User: A phenylalanine on a strand of the target, flanked by a tyrosine and a histidine, marks this site. The target is a bacterial SpoU-type tRNA/rRNA methyltransferase domain protein, and the binder is a 94-residue minibinder.

Target: MIDNFENEYFGIGIQNGKTPENLGVLWRSAQNLGASFIFTIGNRYAKQACDTHNAVKAMPYFHYENFEEFYKHLPKGARLVGVELTENAQPLETFNHPRRCVYLLGAEDHGLSNAAIEKSHFLVKFKSELSLNVSVAGSIVMYDRGINKPRS

Starting binder: GKLYAIQLKIPAIDDNQRRIIALAKTLKEKLPEYKFSIVVFGGEEEIKANIEIEDLTDEVVEKVKAVAEDFKENGPKFYSKLPFNFTKEVKQLN

Folding the sequences together gives this model.
Amino acid sequence: MIDNFENEYFGIGIQNGKTPENLGVLWRSAQNLGASFIFTIGNRYAKQACDTHNAVKAMPYFHYENFEEFYKHLPKGARLVGVELTENAQPLETFNHPRRCVYLLGAEDHGLSNAAIEKSHFLVKFKSELSLNVSVAGSIVMYDRGINKPRS
Amino acid sequence: GKLYAIQLKIPAIDDNQRRIIALAKTLKEKLPEYKFSIVVFGGEEEIKANIEIEDLTDEVVEKVKAVAEDFKENGPKFYSKLPFNFTKEVKQLN
């Protein structure tokens, strides 16, 4: 029998982030909001990002050199959800979060790469006139998942 | 101070990311008294998972190794048809 861990989980990460502080804030939010893992594509933050030597949580951090490597390791059965302010993205407010998914945030300057947009199973956006800080955006997505997650 | 890791070298196959996540949960559950971080580096053929510990002693190393070996045999099964195999070594990181 599959328990809740095997039926539901999520990871969250940043593509080509430039600001280690954003990863640190996102990491703390991810731990508090129940993420199973955090990751980066491009920049490696293992030394700086592990400010929580809190073994109680033990949430692993994954580093991938590029999007192709990340996508190849996407957990089986998980859906990739890109967070992007494109016209084709659906509003977060009505988004039905997959039971098993990986949220991908774009860098502050550039957003998600074209490959990330094309390979995402879903794209979500906020109703915002201005771009949000990446760690704030990630925290909002994770909070929304917690109060609006799908049921089996 | 010196930072040490128990590094697991794991084949890069579909389910092994899920298995590493599950191992991290198992370590938390079985060894809640120890503070450690898990940092994972992806690669083309091999994943490296560092279990990083500030106060590494032979006792801690043996307990972590025991949990990891039990997990190898008795951990949750996923869709992979290949066994969860890994090698271990202790490394100084700084």
């Amino acid at each position: 029998m599959i328990d809740n861990f095997e039926n539901e989980y999520f990871g969250i990460g940043i593509q080509n982030g430039k600001t280690p502080e954003n990863l640190g804030v996102l990491w703390r939010s991810a731990q508090n909001l129940g993420a199973s893992f955090i990751f980066t594509i491009g920049n490696r933050y293992a030394k700086q990002a592990c400010d929580t030597h809190n073994a109680v949580k033990a949430m692993p951090y994954f580093h991938y050199e590029n999007f192709e490597e990340f996508y190849k390791h996407l957990p089986k059965g998980a859906r990739l959800v890109g967070v992007e302010l494109t016209e084709n993205a659906q509003p977060l407010e009505t988004f039905n979060h997959p039971r098993r998914c990986v949220y991908l945030l774009g860098a502050e300057d550039h957003g998600l790469s074209n490959a990330a947009i094309e390979k995402s199973h879903f794209l979500v956006k906020f109703k915002s006139e201005l771009s949000l800080n990446v760690s704030v955006a990630g925290s909002i997505v994770m909070y929304d998942r917690g109060i609006n997650k799908p049921r089996s | 101070g010196k930072l040490y890791a128990i590094q697991l070298k794991i084949p890069a196959i579909d389910d092994n990311q899920r298995r590493i996540i599950a191992l991290a949960k198992t370590l938390k559950e079985k060894l809640p008294e120890y503070k450690f971080s898990i940092v994972v580096f992806g690669g083309e053929e091999e994943i490296k998972a560092n279990i990083e510990i500030e106060d590494l002693t032979d006792e801690v190393v043996e307990k972590v190794k025991a949990v990891a070996e039990d997990f190898k045999e008795n951990g949750p099964k996923f869709y992979s048809k290949l066994p969860f195999n890994f090698t271990k070594e202790v490394k100084q990181l700084n």

How do the two meet?

Expert: The binder's second strand pairs with target Tyr61 and His63, while its first helix covers target Phe62. All structures and binding effects here come from computation, not measurement. Each round makes swaps in the incumbent, the best binder so far, and is compared with it.

User: Binder Arg18 rests on target Tyr9, Lys28 hydrogen-bonds to target Val56's backbone, Ile38 lies against target Pro60, and Glu44 grazes target Lys72. Is Arg18Tyr with Lys28Arg, Ile38Thr and Glu44Gln worth synthesizing for tighter binding?

Expert: No, it is predicted to bind far worse, with no reliable pose. Threonine may cover the proline poorly, but any of these swaps could be responsible.

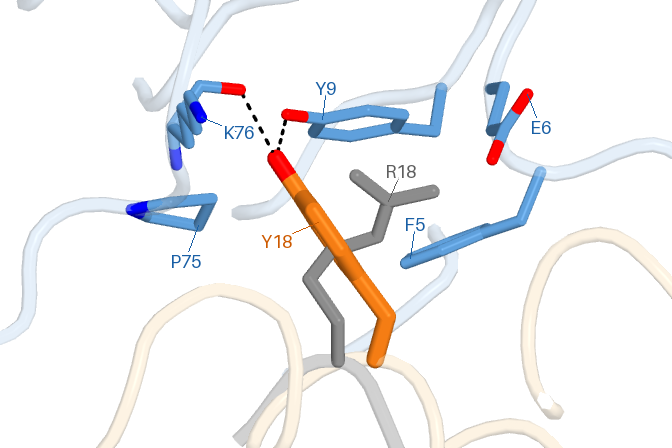
Arg18Tyr near target Phe5, Tyr9 and Pro75, with the old side chain gray, the new one orange and target residues blue. Here and below, any dashes link polar atoms that lie close in one sampled model; a bond that most other predictions lack is treated as absent in the text.

User: Binder loop residues Pro32 and Tyr34 make no lasting target contact. Do Pro32Met and Tyr34Leu weaken or strengthen the grip?

Expert: They weaken it sharply in the model, which finds no dependable pose. Contacts don't explain this; perhaps the loop supports the binder's fold.

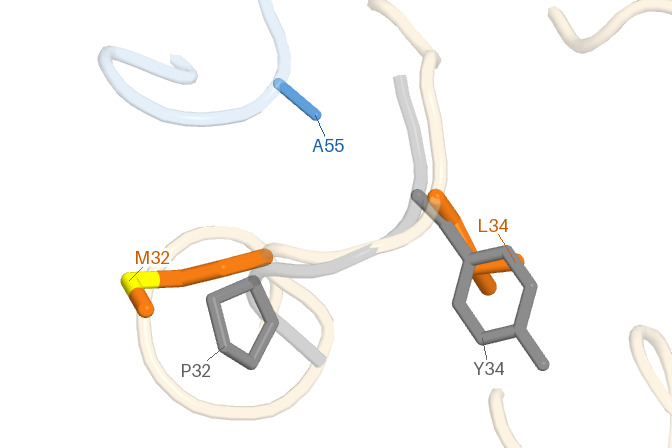
Pro32Met and Tyr34Leu near target Ala55, overlaid on the earlier pose.

User: On the pairing strand, binder Val39 touches target Tyr61, and Phe41 touches target Arg44. Is binding enhanced by Val39Lys and Phe41Met?

Expert: No, predicted binding is essentially unaltered, so the incumbent stays. Lys39 reaches target Cys50 and forms a salt bridge with Asp51, while Met41 meets target Arg44 and His63. Lost helix contacts with target Pro75 and Lys57 may offset those gains.

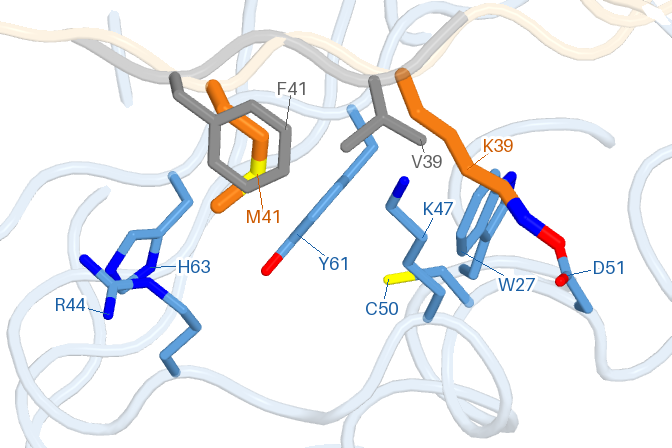
Val39Lys and Phe41Met among target Arg44, Cys50, Asp51, Tyr61 and His63.

User: Binder Gln17 lies against target Phe62 and Pro75 and hydrogen-bonds to Tyr64. Is the binder improved by Gln17Trp, plus Val39Ala beside target Tyr61?

Expert: It appears not; predicted binding worsens. The pose shifts and neither new residue holds a contact. Tryptophan may be too bulky here, or alanine too short.

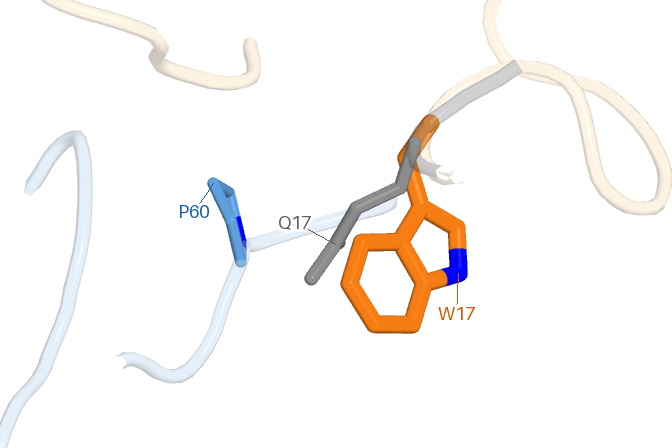
Gln17Trp near target Pro60, with the old binder overlaid on the new pose.

User: Binder Lys35, Glu44 and Ile47 brush target His53, Lys72 and His73 respectively, and Tyr79 leans on target Lys76. Would Lys35Met, Glu44Asn, Ile47Leu and Tyr79Phe make a stronger or weaker binder?

Expert: Weaker, by prediction. Met35 settles on target His53, Asn44 hydrogen-bonds to target Glu69 and Lys72, and Leu47 still only brushes His73. Phe79 loses touch with the target, which may outweigh the gains.

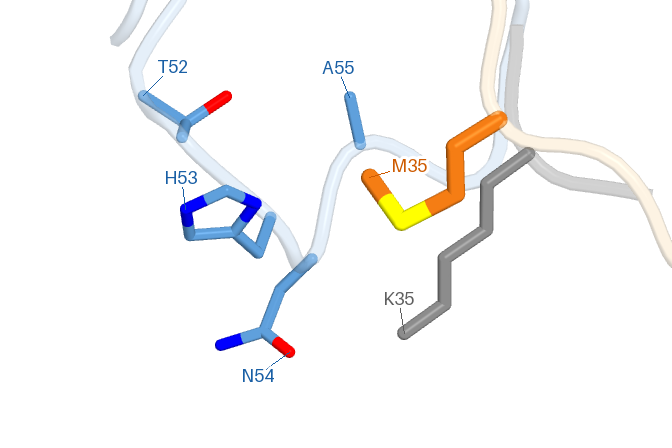
Lys35Met beside target Thr52, His53 and Asn54.

User: Are Arg18His and Glu44Asp worth making, where the old residues rest on target Tyr9 and graze target Lys72?

Expert: No, the variant is expected to bind worse. Yet His18 touches target Phe5 and Pro75 and hydrogen-bonds to Tyr9, and Asp44 forms a salt bridge with target Lys72. The contacts don't account for the decline.

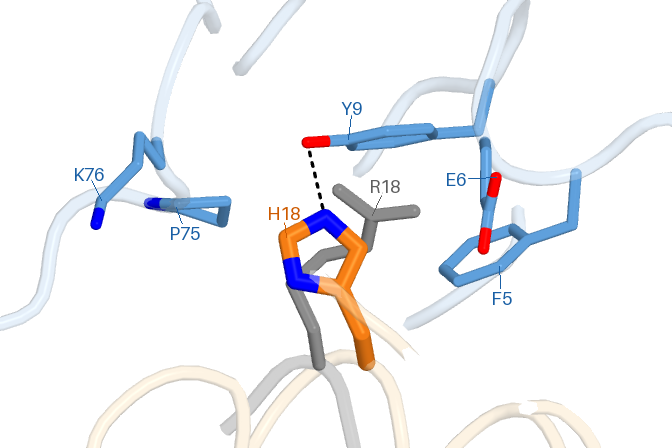
Arg18His among target Phe5, Tyr9 and Pro75.

User: Binder Ile21 sits against target Phe37 and Phe62, and Tyr79 against target Lys76. What do Ile21Val and Tyr79Asn do to the grip?

Expert: They strengthen it in the model, and both enter the incumbent. Val21 keeps both rings and adds target Phe5 and Ser36. Binder Asn79 and Asp15 hydrogen-bond to target Lys76's backbone, though Gln17 loses its bond to target Tyr64. Smaller side chains may let the binder seat more closely.

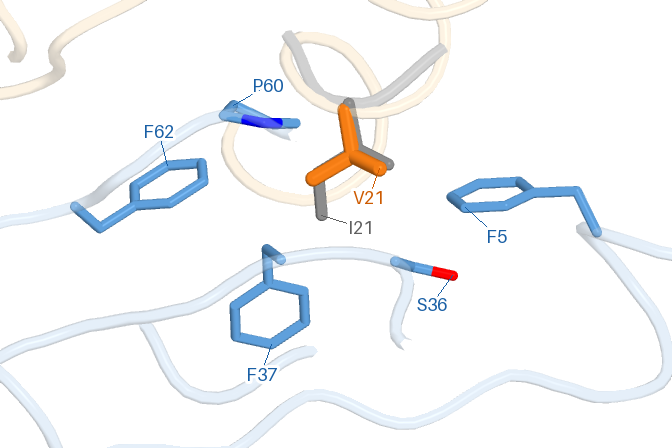
Ile21Val among target Phe5, Ser36, Phe37 and Phe62.

User: Binder Ile20 touches target Phe62, and Lys28 now only skims target Lys57 and Ala58. Do Ile20Val and Lys28Glu enhance binding?

Expert: No, predicted binding is greatly diminished, and no credible pose emerges. Valine may fall short of the ring, or the charge reversal may disturb the helix.

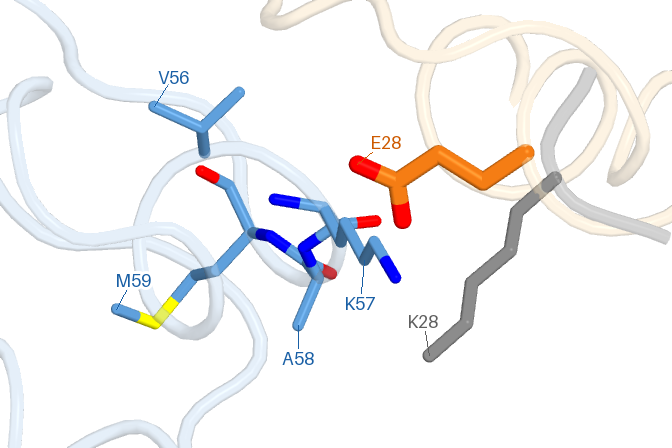
Lys28Glu near target Val56, Lys57 and Ala58, overlaid on the earlier pose.

User: Binder Asp14 has a salt bridge with target Lys76, and Phe78 lies on target Phe5 and Glu6. Do Asp14Glu and Phe78Gly improve the binder?

Expert: It appears so in the prediction, and both carry forward. Glu14 touches target Lys76 without the salt bridge, the bonds to that lysine's backbone go, and Gly78 makes only glancing contact. Binder Asp15 and Arg19 now reach target Phe5, and Arg18 hydrogen-bonds to target Ser36. Removing the ring may make room for the helix.

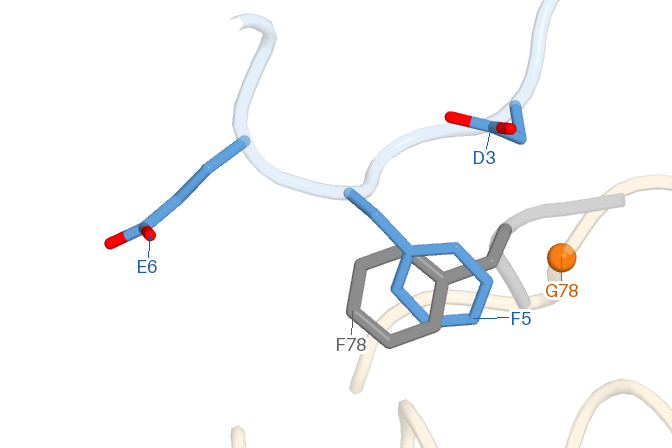
Phe78Gly beside target Asp3, Phe5 and Glu6.

User: Binder Glu14, Asp15 and Asn79 touch target Lys76, Phe5 and Met1 respectively, while Ser37 has no regular partner. Stronger or weaker with Glu14Arg, Asp15Tyr, Ser37Ala and Asn79Asp?

Expert: Much weaker, as computed, with no trustworthy pose. Arginine could repel target Lys76, though the swaps can't be separated.

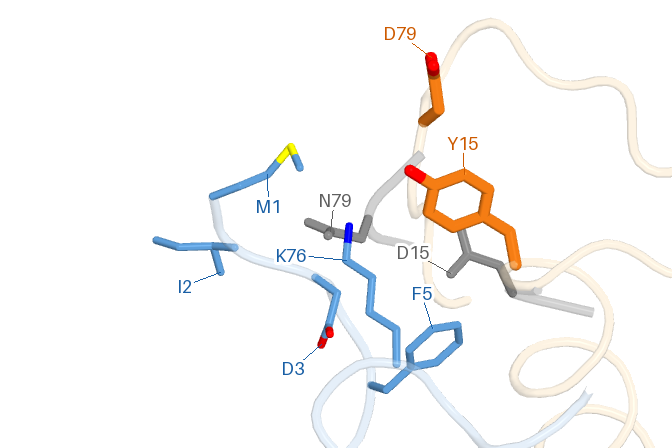
Asn79Asp and Asp15Tyr near target Met1, Phe5 and Lys76, overlaid on the earlier pose.

User: Binder Arg18 now contacts target Phe5, Tyr9 and Pro75 and hydrogen-bonds to Ser36. Binder Ala49, Glu62 and Leu82 make no stable target contact. Is Arg18Ile with Ala49Met, Glu62Lys and Leu82Lys worth synthesizing?

Expert: Yes, likely: predicted binding improves, and this becomes the incumbent. Ile18 keeps the ring contacts without the hydrogen bond, and the other new residues stay off the target. Binder Asp15 regains target Lys76's backbone, and Gln17 reaches target His73. A compact hydrophobic group plausibly suits this patch, but the other swaps may contribute.

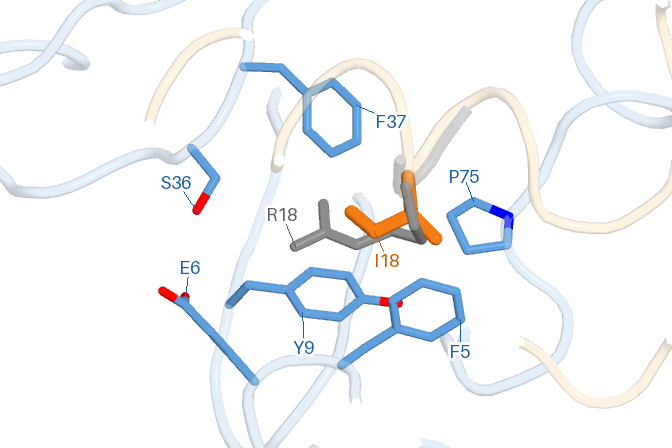
Arg18Ile among target Phe5, Tyr9, Ser36 and Pro75.

User: Besides that backbone bond, binder Asp15 touches target Phe5, and Glu52 forms a salt bridge with target Lys47. Do Asp15Asn and Glu52Pro loosen or tighten the grip?

Expert: They loosen it severely in the model, leaving no convincing pose. Both remove negative charge, and proline, lacking a backbone NH, may disrupt the binder's third strand.

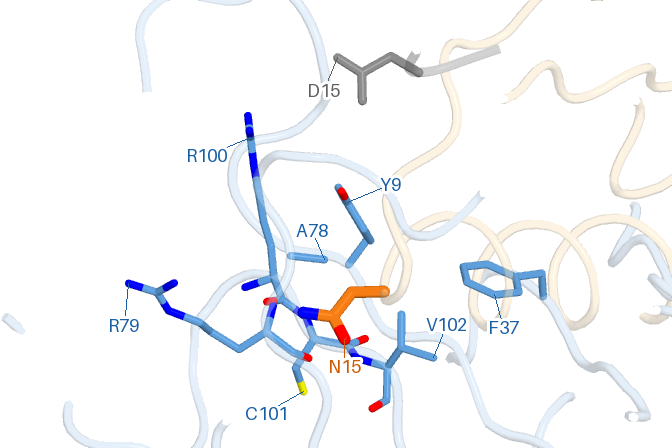
Asp15Asn near target Tyr9, Phe37 and Arg100, overlaid on the earlier pose.

User: Binder Ile18 sits on target Phe5, Tyr9 and Pro75. Binder Val40 touches target Phe62 and pairs backbones with Tyr61 and His63. Is binding enhanced by Ile18Met and Val40Phe?

Expert: No, it is predicted to fall steeply. Both keep their partners, but Phe40 extends to target Pro60, which binder Ile38 loses, suggesting crowding. Binder Asp15's bond to target Lys76 and Gln17's contact with target Phe37 also go.

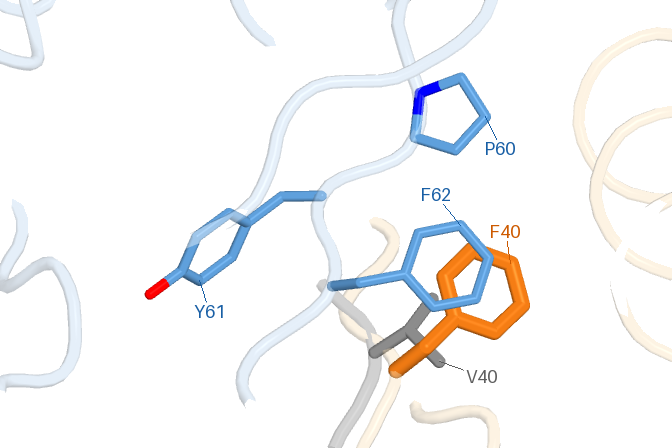
Val40Phe beside target Pro60, Tyr61 and Phe62.

User: Does Ile18Leu, on the same patch, improve the binder together with Lys25Ile, where the lysine forms a salt bridge with target Glu6?

Expert: It appears not; modelled binding worsens. Leu18 keeps the same partners, while Ile25 trades the salt bridge for contact with target Met1. That trade may be costly, or leucine's shape may unsettle its neighbours, as binder Asp15 and Gln17 again lose those contacts.

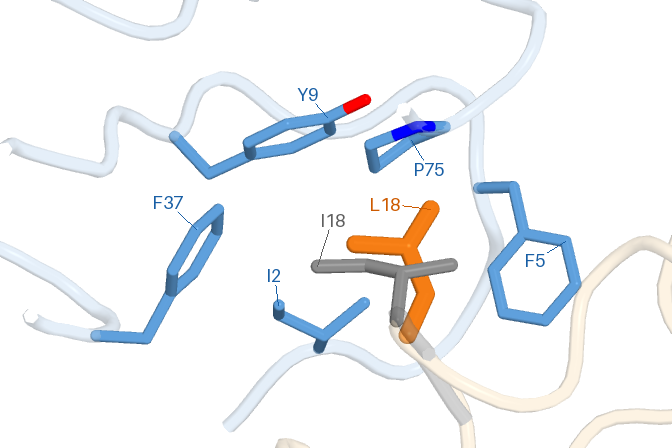
Ile18Leu among target Phe5, Tyr9, Phe37 and Pro75.

User: Binder Val21 touches target Ser36, Phe37 and Phe62, Glu52 pairs with target Lys47, and Asn79 skims target Ile2, Asp3 and Lys76. With Ile18Arg on the Tyr9 patch, do Val21Phe, Glu52Asp and Asn79Asp give a stronger or weaker binder?

Expert: Far weaker, by prediction. Arg18 hydrogen-bonds to target Glu6's backbone but nears the like charge of target Arg100. Phe21 leaves target Phe62 for Tyr9, Asp52 keeps the salt bridge, and Asp79 just grazes target Lys76. Repulsion and excess bulk are plausible causes.

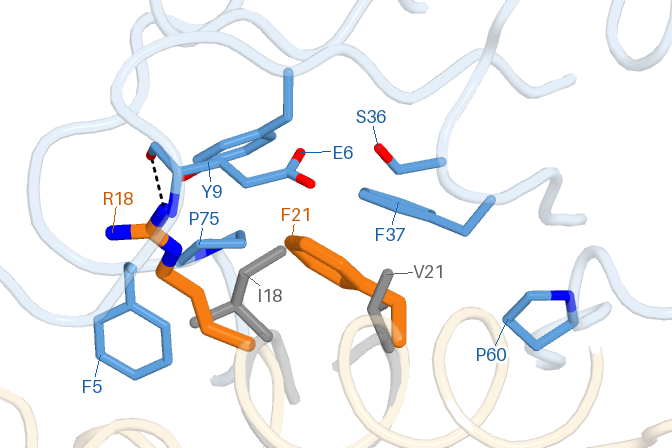
Ile18Arg and Val21Phe among target Glu6, Tyr9, Ser36 and Phe37.

User: Binder Ile20 and Val40 both touch target Phe62, Ala24 meets target Pro60, and Phe36 has no consistent partner. Are Ile20Val, Ala24Asn, Phe36Leu and Val40Ile worth making?

Expert: No, the variant is expected to bind far worse, and its pose is unresolved. Reshaping the snug, nonpolar centre may be the trouble. Ile20Val features in both this and an earlier steep drop, but never alone.

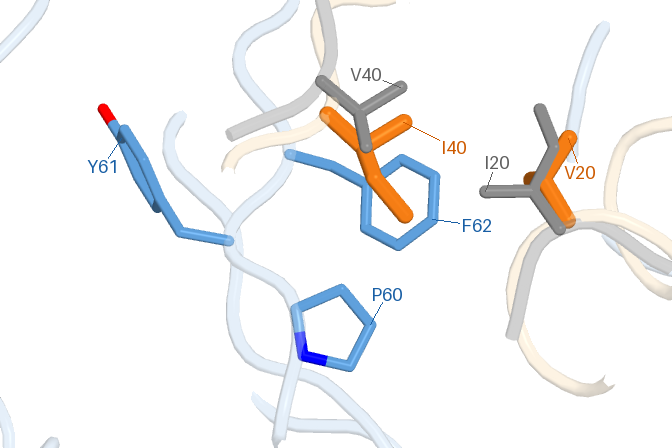
Val40Ile and Ile20Val near target Pro60, Tyr61 and Phe62, overlaid on the earlier pose.

User: Binder Gln17 contacts target Phe37, Phe62, His73 and Pro75, and Ile20 contacts Phe62. Binder Leu3 and Asn79 brush target Lys47 and Lys76 respectively. How do Leu3Ala, Gln17Ile, Ile20Arg and Asn79Gln affect the grip?

Expert: They weaken it greatly in the model. Ile17 loses target His73, Arg20 still touches Phe62, Ala3 loses contact and Gln79 remains marginal. The pose shifts, pulling binder Asp15 and Arg19 off target Phe5 and breaking the salt bridge to target Glu6. Arginine may fit poorly in this nonpolar centre.

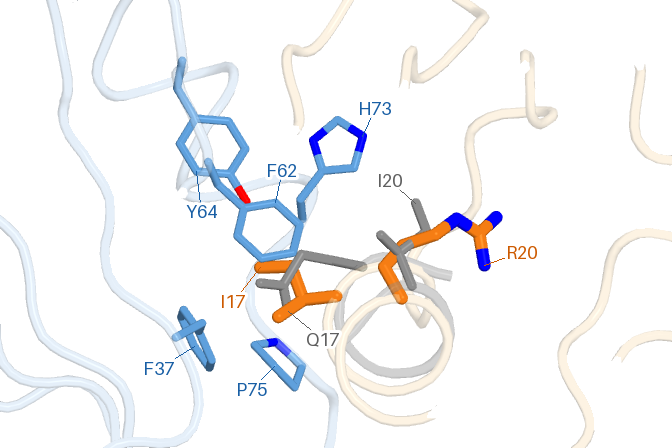
Gln17Ile and Ile20Arg among target Phe37, Phe62, His73 and Pro75.

User: Binder Arg19 lies on target Phe5, and Glu52 has its salt bridge with target Lys47. Is binding enhanced by Arg19Phe and Glu52Ala?

Expert: No, predicted binding is much diminished. Neither new residue holds the target, and the pose moves, separating binder Val21 from target Phe62 and Lys25 from target Glu6. The old residues may anchor the edges of the interface.

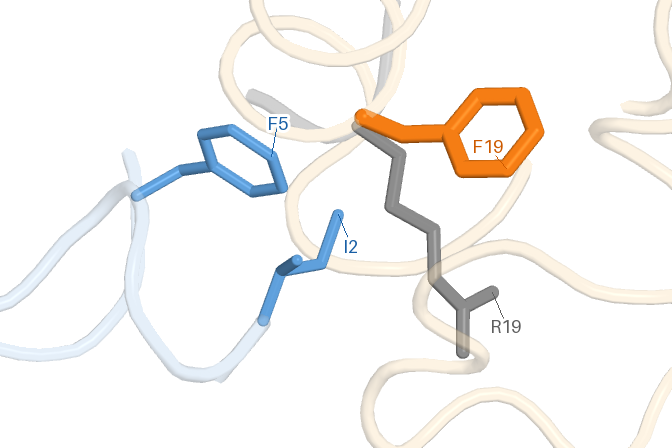
Arg19Phe near target Ile2 and Phe5.

User: Which design is best overall?

Expert: The incumbent carrying Asp14Glu, Arg18Ile, Ile21Val, Ala49Met, Glu62Lys, Phe78Gly, Tyr79Asn and Leu82Lys. It is predicted to bind far better than the start, with a confidently modelled interface.

Final binder: GKLYAIQLKIPAIEDNQIRIVALAKTLKEKLPEYKFSIVVFGGEEEIKMNIEIEDLTDEVVKKVKAVAEDFKENGPKGNSKKPFNFTKEVKQLN

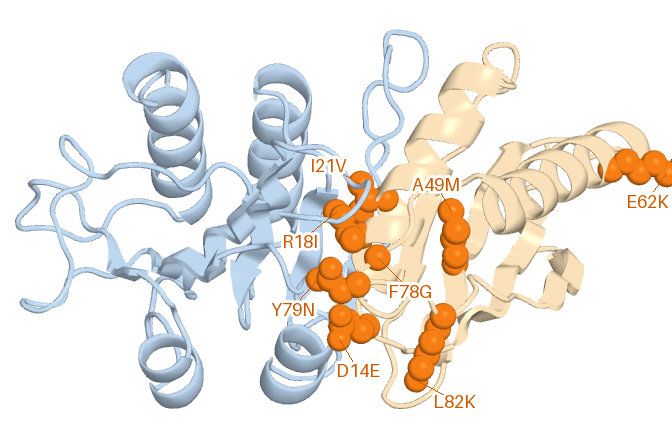
The whole final complex, with the target pale blue, the binder pale orange and side chains that differ from the start as orange spheres.

User: What does this target want from a binder?

Expert: The predictions favor backbone pairing from binder Ile38, Val40 and Gly42 to target Tyr61 and His63, with modest nonpolar side chains alongside: Ile20, Val21 and Val40 around target Phe62, and Ala24 and Ile38 on target Pro60. Binder Gln17 spans target Phe37, Phe62, His73 and Pro75.

They also favor a compact hydrophobic residue at binder position 18, against target Phe5, Tyr9 and Pro75, and small residues at 78 and 79. At the rim, they favor keeping binder Asp15 by target Lys76's backbone, Arg19 on target Phe5, and the salt bridges from binder Lys25 to target Glu6 and binder Glu52 to target Lys47.

They disfavor aromatic bulk at binder positions 17, 21 and 40, shortening or charging Ile20, proline in the third strand, and disturbing the loop at Pro32 and Tyr34. Every swap comes with others, so these preferences are inferences from combinations.